# Nanobody substitutions against a Thioalkalivibrio peptide ABC transporter substrate-binding protein

The target is a peptide ABC transporter substrate-binding protein from Thioalkalivibrio, possibly a single domain of it. Its site is mostly helical and rich in charged side chains.

Target sequence: MIKESDWKRFSRLKETALDRYCERALADCRATMEQEDRSNHERFLDLYQQLNEANERLAFIFDRHARSKALDQFRCMRHDGLIEDAELEGFTTEFVEKTRPRGP

Starting nanobody: EVQLQASGGGLVQAGGSLRLSCAASGRTDGNRNMAWFRQAPGKEREFVTAISLGFRRTSYTDSVKGRFTISRDNAKNTVYLEMNSLKPEDTAVYYCATSDSILFSSAGQLEVYDYWGQGTQVTVSS

Here is the predicted structure of the unmutated complex.
Amino acid sequence: MIKESDWKRFSRLKETALDRYCERALADCRATMEQEDRSNHERFLDLYQQLNEANERLAFIFDRHARSKALDQFRCMRHDGLIEDAELEGFTTEFVEKTRPRGP
Amino acid sequence: EVQLQASGGGLVQAGGSLRLSCAASGRTDGNRNMAWFRQAPGKEREFVTAISLGFRRTSYTDSVKGRFTISRDNAKNTVYLEMNSLKPEDTAVYYCATSDSILFSSAGQLEVYDYWGQGTQVTVSS
């Protein structure tokens, strides 16, 4: 059960995290296009693969906006570095602990 | 599960060279980034360099650019770090790490790395 306050915070941060994810994915794409030591065909194929893989991860993390998905989605967002530590303030302790990513 | 074995550390005089190796075993398929981090006594673990599996991307922290080179042998699932022109400030335990995360733009962030090696000590004397 997700508390309503955690759900509202999660919903706002999810929008921000999605934009951060896309910004980083687009930066990866720019780097591929700038590899001047590779042929146009090689860069074209790499770009296609990069976007497909990025979009699959995007869908895994962000698709479907539902309370039942919130814990798993936030855990993924934290794992991918899309949430800053200061942004965890205001969530319940239970929510922060349940969404802690795997670490060393 | 991925297991990482780092080796190649040692004691070397300033200006010297070392080559570190990090061999990955277990489930090693998929797109992932492999990286070296280091931790000096009393400091936080910091990013040194990373290499991507399939897109020929490398990244280096500024203090090692031009001196360190990361490379990868995909057939052996092994990453190498050639360290040249070593300085006393390079003294640290060097850790290799790998991530199942896709984005290379995040490769410098500790939290994206799922699997870590035990570390190998590099000591550079003046």

Numbering runs sequentially along each chain, not by an antibody scheme. All structures and outcomes here are computed predictions, and none is measured. Each variant is built on and compared with the template, the best design up to that point.

## S105V+Q109Y+V112Q

In CDR3, Ser105 hydrogen-bonds to target Arg24 and Asp28, Gln109 bonds to Arg24, and Val112 rests against Asp80. Replacing all three probably impairs binding. The variant has no reliably modelled pose, and no single substitution can be blamed.

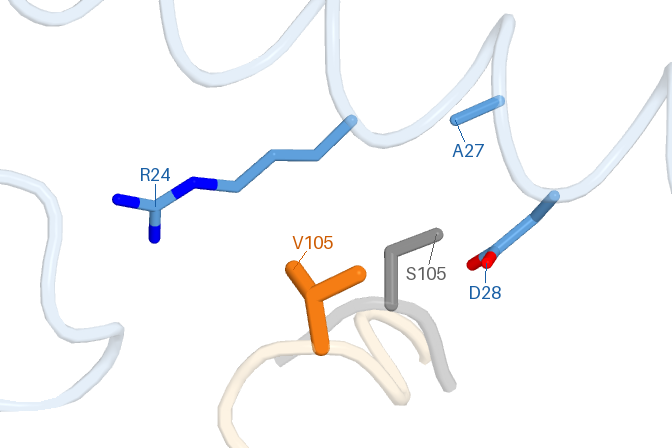
S105V beside target Arg24, Ala27 and Asp28, with the old side chain gray, the new one orange and target residues blue. Throughout, dashed lines are the polar contacts of just the one model drawn; the description keeps to bonds found in a majority of the models.

## S105G

This substitution removes the Ser105 side chain from beside target Arg24 and Asp28. Relative to the template, the predicted interaction is weaker. No dependable pose emerges; glycine may leave the loop too flexible.

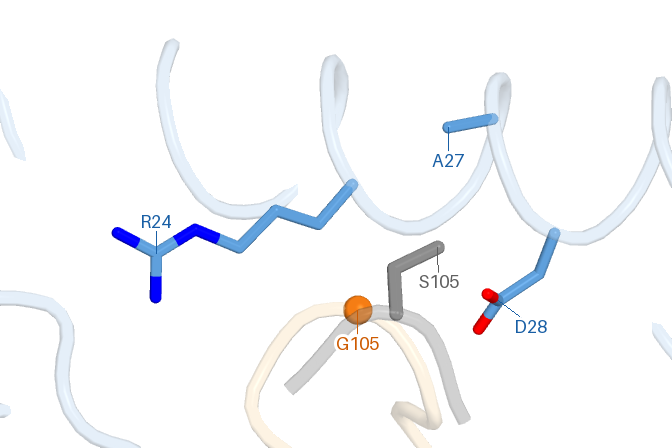
S105G with target Arg24, Ala27 and Asp28.

## R57S

The binder's Arg57, in CDR2, forms a salt bridge with target Asp28 and lies against Ala31. R57S appears to impair predicted binding. The pose is uncertain, but serine may be too short to cover this patch of helix.

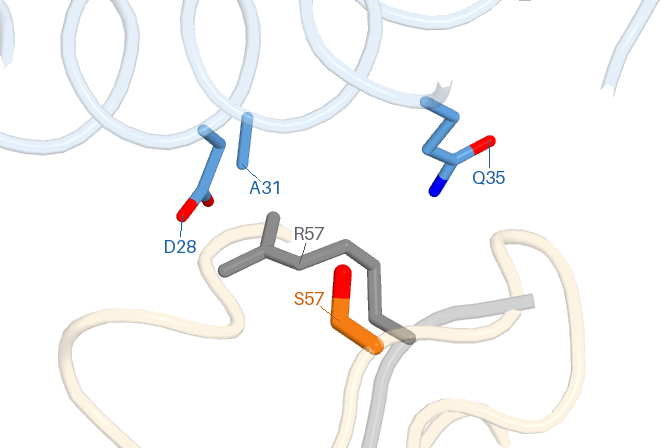
R57S with target Asp28, Ala31 and Gln35.

## F55L+S101M+F104Q

CDR2's Phe55 lies across target Asp46, Gln49 and Gln50, its backbone bonded to Gln35. In CDR3, Ser101 has no lasting contact, and the Phe104 backbone bonds to target Asp28. The variant loses predicted strength against the template. It cannot be placed with confidence, so the cause stays open.

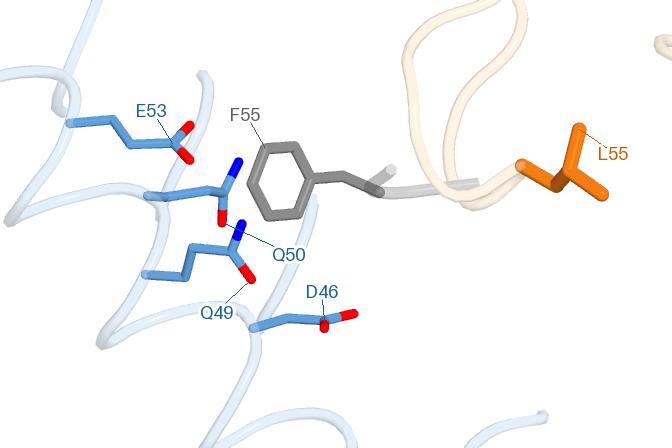
F55L, laid onto the template's pose, with target Asp46, Gln49, Gln50 and Glu53.

## G54Y+S101P+S105Q

Neither Gly54 in CDR2 nor Ser101 touches the target consistently, whereas Ser105 engages target Arg24 and Asp28. The combination is a probable impairment. Again there is no trustworthy pose, and the three effects cannot be separated.

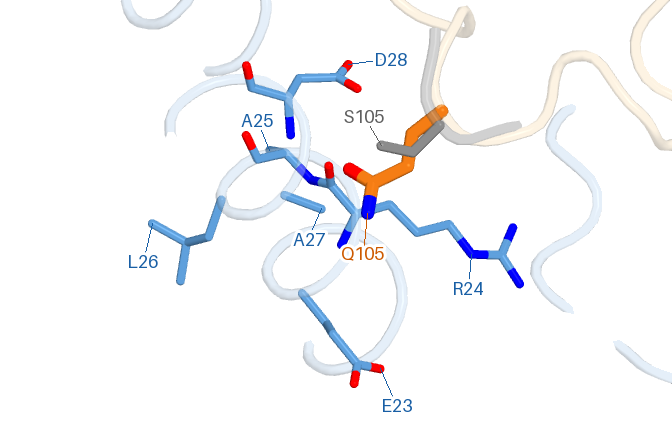
S105Q, laid onto the template's pose, with target residues Glu23 through Asp28.

## R57L

Leucine replaces the binder arginine that pairs with target Asp28 and touches Ala31. This makes the predicted interaction far stronger, and the variant becomes the template. Leu57 gives up the salt bridge but keeps Ala31, while binder Gln109 gains packing and a backbone hydrogen bond at target Gly81. Since serine fares poorly here, the benefit probably comes from nonpolar bulk against the helix, beyond simply removing a charge.

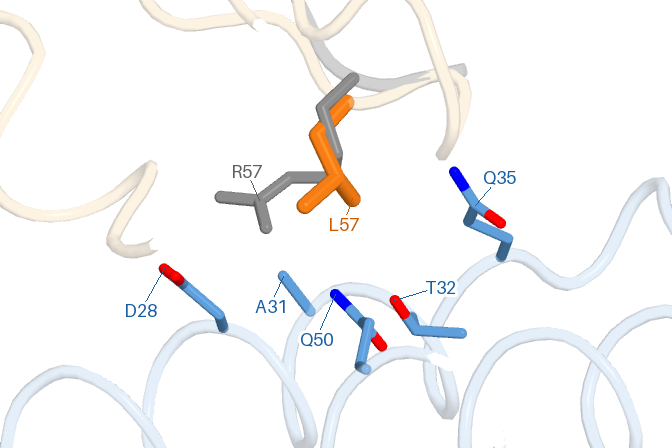
R57L with target Asp28, Ala31, Thr32, Gln35 and Gln50.

## S106Q

Ser106 in CDR3 hydrogen-bonds to target Arg24. Lengthening it to glutamine appears to impair predicted binding severely. With no reliable pose, there are no contacts to explain the drop.

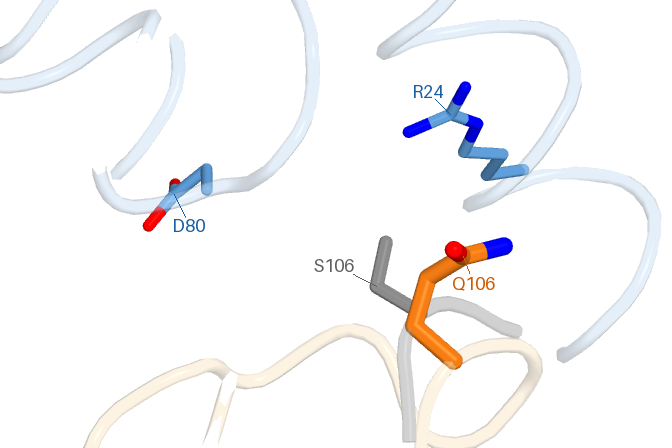
S106Q with target Arg24 and Asp80.

## V112R

Val112 sits against target Asp80. The arginine variant loses much of the template's predicted strength. Arg112 still touches Asp80 and bonds to the target backbone at His79 and Asp80. However, binder Ser105 loses a hydrogen bond to Asp28, and Ser106 and Gln109 both release Arg24. The long side chain probably shifts CDR3, costing more than it adds.

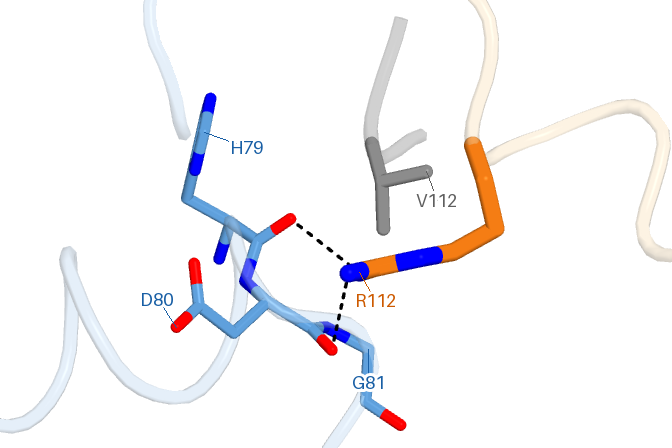
V112R with target His79, Asp80 and Gly81.

## S105Y

Tyrosine replaces the small serine bonded to target Arg24 and Asp28. The result is a probable impairment of binding. Tyr105 lies against Arg24 and Ala27 and keeps its backbone bond to Asp28, but the serine's other bonds vanish. So do those from binder Ser106 and Gln109 to Arg24, and from Gln109 to Gly81. The ring seems too bulky for the loop to seat properly.

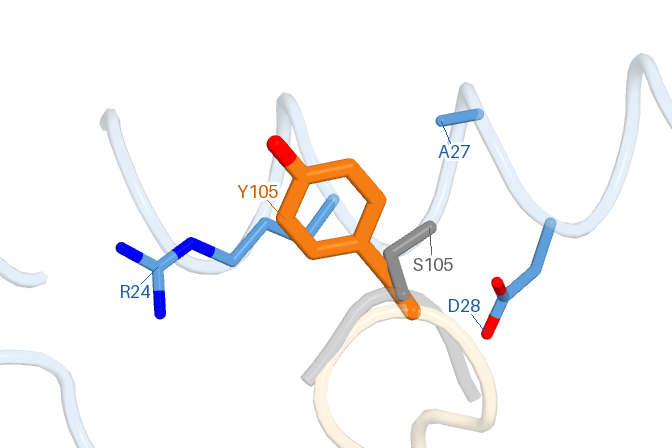
S105Y with target Arg24, Ala27 and Asp28.

## F55R

Phe55 covers target Asp46, Gln49 and Gln50. Arginine here makes the predicted interaction far weaker than the template's. Arg55 gains a salt bridge to target Glu53 and retains Gln35 and Gln50, but leaves Asp46 and Gln49. The new charge pair evidently fails to compensate, though the contacts do not fully explain so large a loss.

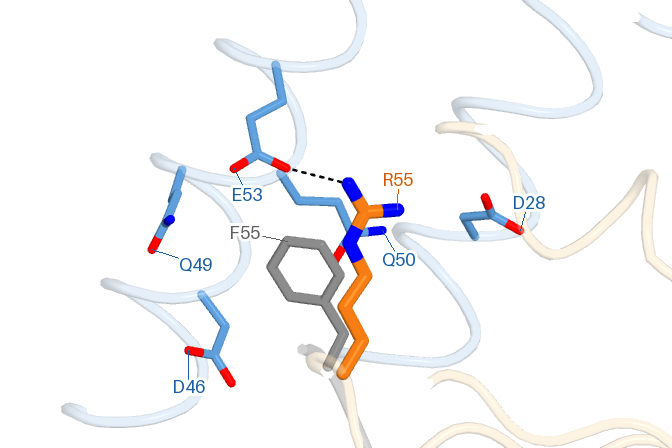
F55R with target Asp28, Asp46, Gln49, Gln50 and Glu53.

## R32N

In the template, Arg32 of CDR1 forms a salt bridge with target Glu53. R32N appears to impair predicted binding. Asn32 makes no persistent contact, and binder Gln109 loses its bond to target Gly81. A short, neutral side chain probably cannot replace arginine's reach and charge.

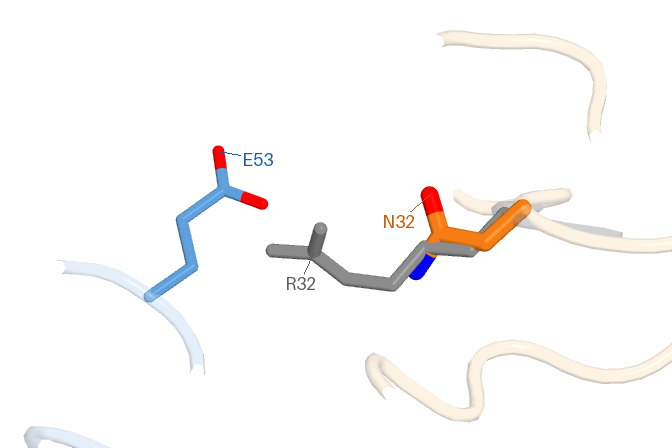
R32N with target Glu53.

## S105K

This substitution puts a long, positive side chain where Ser105 bonds to target Arg24 and Asp28. The variant loses a great deal of predicted strength against the template. Lys105 touches Arg24 and Ala27 and keeps the backbone bond to Asp28, but forms no salt bridge. Crowding and repulsion from Arg24 are plausible causes.

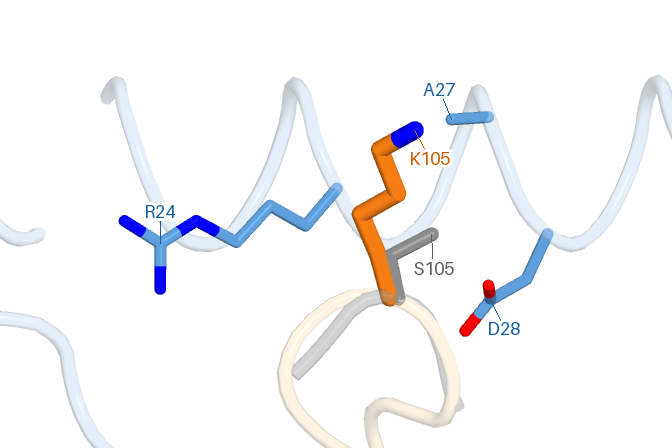
S105K with target Arg24, Ala27 and Asp28.

## S105A

Alanine removes only the hydroxyl of Ser105, beside target Arg24 and Asp28. This is a probable improvement in binding, and it is carried forward. Ala105 keeps the packing on Arg24 and the backbone bond to Asp28, while the other hydrogen bonds go. A methyl group may fit without the cost of burying a hydroxyl, and hold the loop more firmly than glycine.

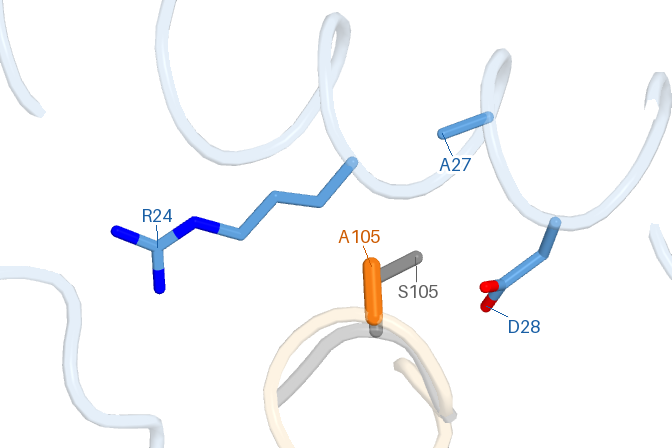
S105A with target Arg24, Ala27 and Asp28.

## S106Q with Ala105

Glutamine again replaces the Ser106 that bonds to target Arg24, now next to Ala105. Relative to this template, the predicted interaction is weaker. Gln106 bonds to and lies against Arg24 and reaches the target's Asp80 backbone. Yet binder Gln109 loses its bonds to Arg24 and Gly81, and Phe55 its bond to Gln35. The longer side chain may displace Gln109.

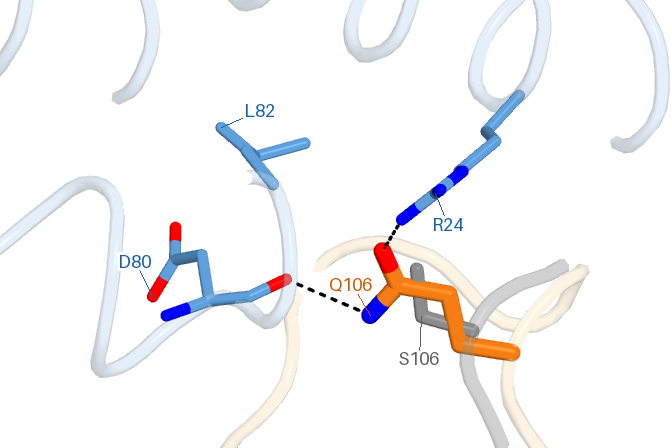
S106Q with target Arg24, Asp80 and Leu82.

## G54R+F55N+S101V

Gly54 and Ser101 have no regular target partner, while Phe55 spans target Asp46, Gln49 and Gln50. Together, the substitutions appear to improve predicted binding, and all three join the template. Arg54 forms a salt bridge with target Glu53, Asn55 bonds to Gln50, and Val101 rests on Asp80.

Binder Asp100 gains a bond to target His79 as Asp114 loses one. The binder's Arg56 also releases Gln35, and its Glu111 leaves Gly81. The new contacts plausibly outweigh these losses, but no substitution can be credited alone.

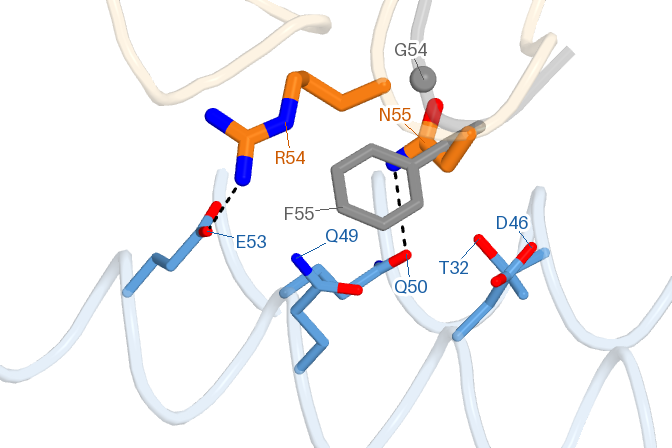
F55N and G54R with target Thr32, Asp46, Gln49, Gln50 and Glu53.

## G108N

Gly108 in CDR3 has no stable contact with the target. The asparagine variant roughly keeps the template's predicted strength and is not carried forward. Asn108 also finds no partner. Binder Arg56 regains its backbone bond to target Gln35 while Gln109 loses its bond to Arg24, changes that may offset each other.

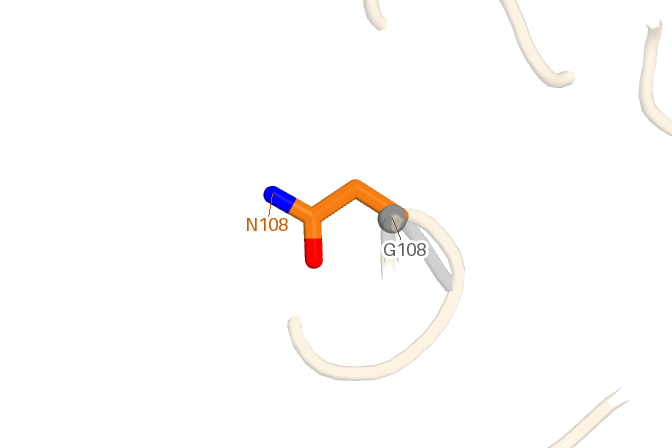
G108N, with no target residue close enough to be drawn.

## The best design and what the target wants

The best design carries G54R+F55N+R57L+S101V+S105A. Its interface is confidently modelled, and its predicted binding is far better than the starting nanobody's.

Final nanobody: EVQLQASGGGLVQAGGSLRLSCAASGRTDGNRNMAWFRQAPGKEREFVTAISLRNRLTSYTDSVKGRFTISRDNAKNTVYLEMNSLKPEDTAVYYCATSDVILFASAGQLEVYDYWGQGTQVTVSS

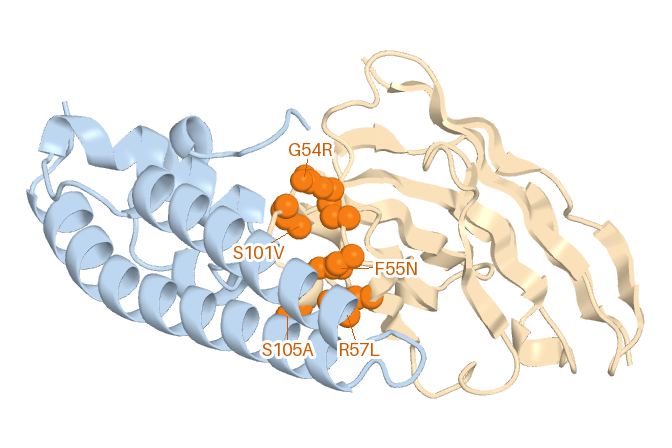
The final complex, with the target pale blue, the binder pale orange and side chains that differ from the start as orange spheres.

The predictions favor a compact CDR3 against target Arg24 and Asp28. The backbones of binder Phe104 and Ala105 bond to Asp28, while Ser106 and Gln109 bond to Arg24 and the backbone at Asp80 and Gly81. Position 105 does best with alanine, and 106 with a short, polar serine. Nonpolar Val101 and Val112 meet target Asp80. Binder Ile102 and Leu103, whose replacement is untested, pack against the target's helices.

In CDR2, the predictions favor leucine at 57, covering target Asp28, Ala31 and Gln35. Target Glu53 takes positive charge from binder Arg32 and Arg54, and Gln50 bonds to Asn55, although Arg54, Asn55 and Val101 are supported only as a set.

The predictions argue against glycine or large side chains at 105, glutamine at 106, serine at 57, arginine at 55 or 112, and losing Arg32. They generally disfavor new contacts that come at the expense of the hydrogen bonds around target Arg24.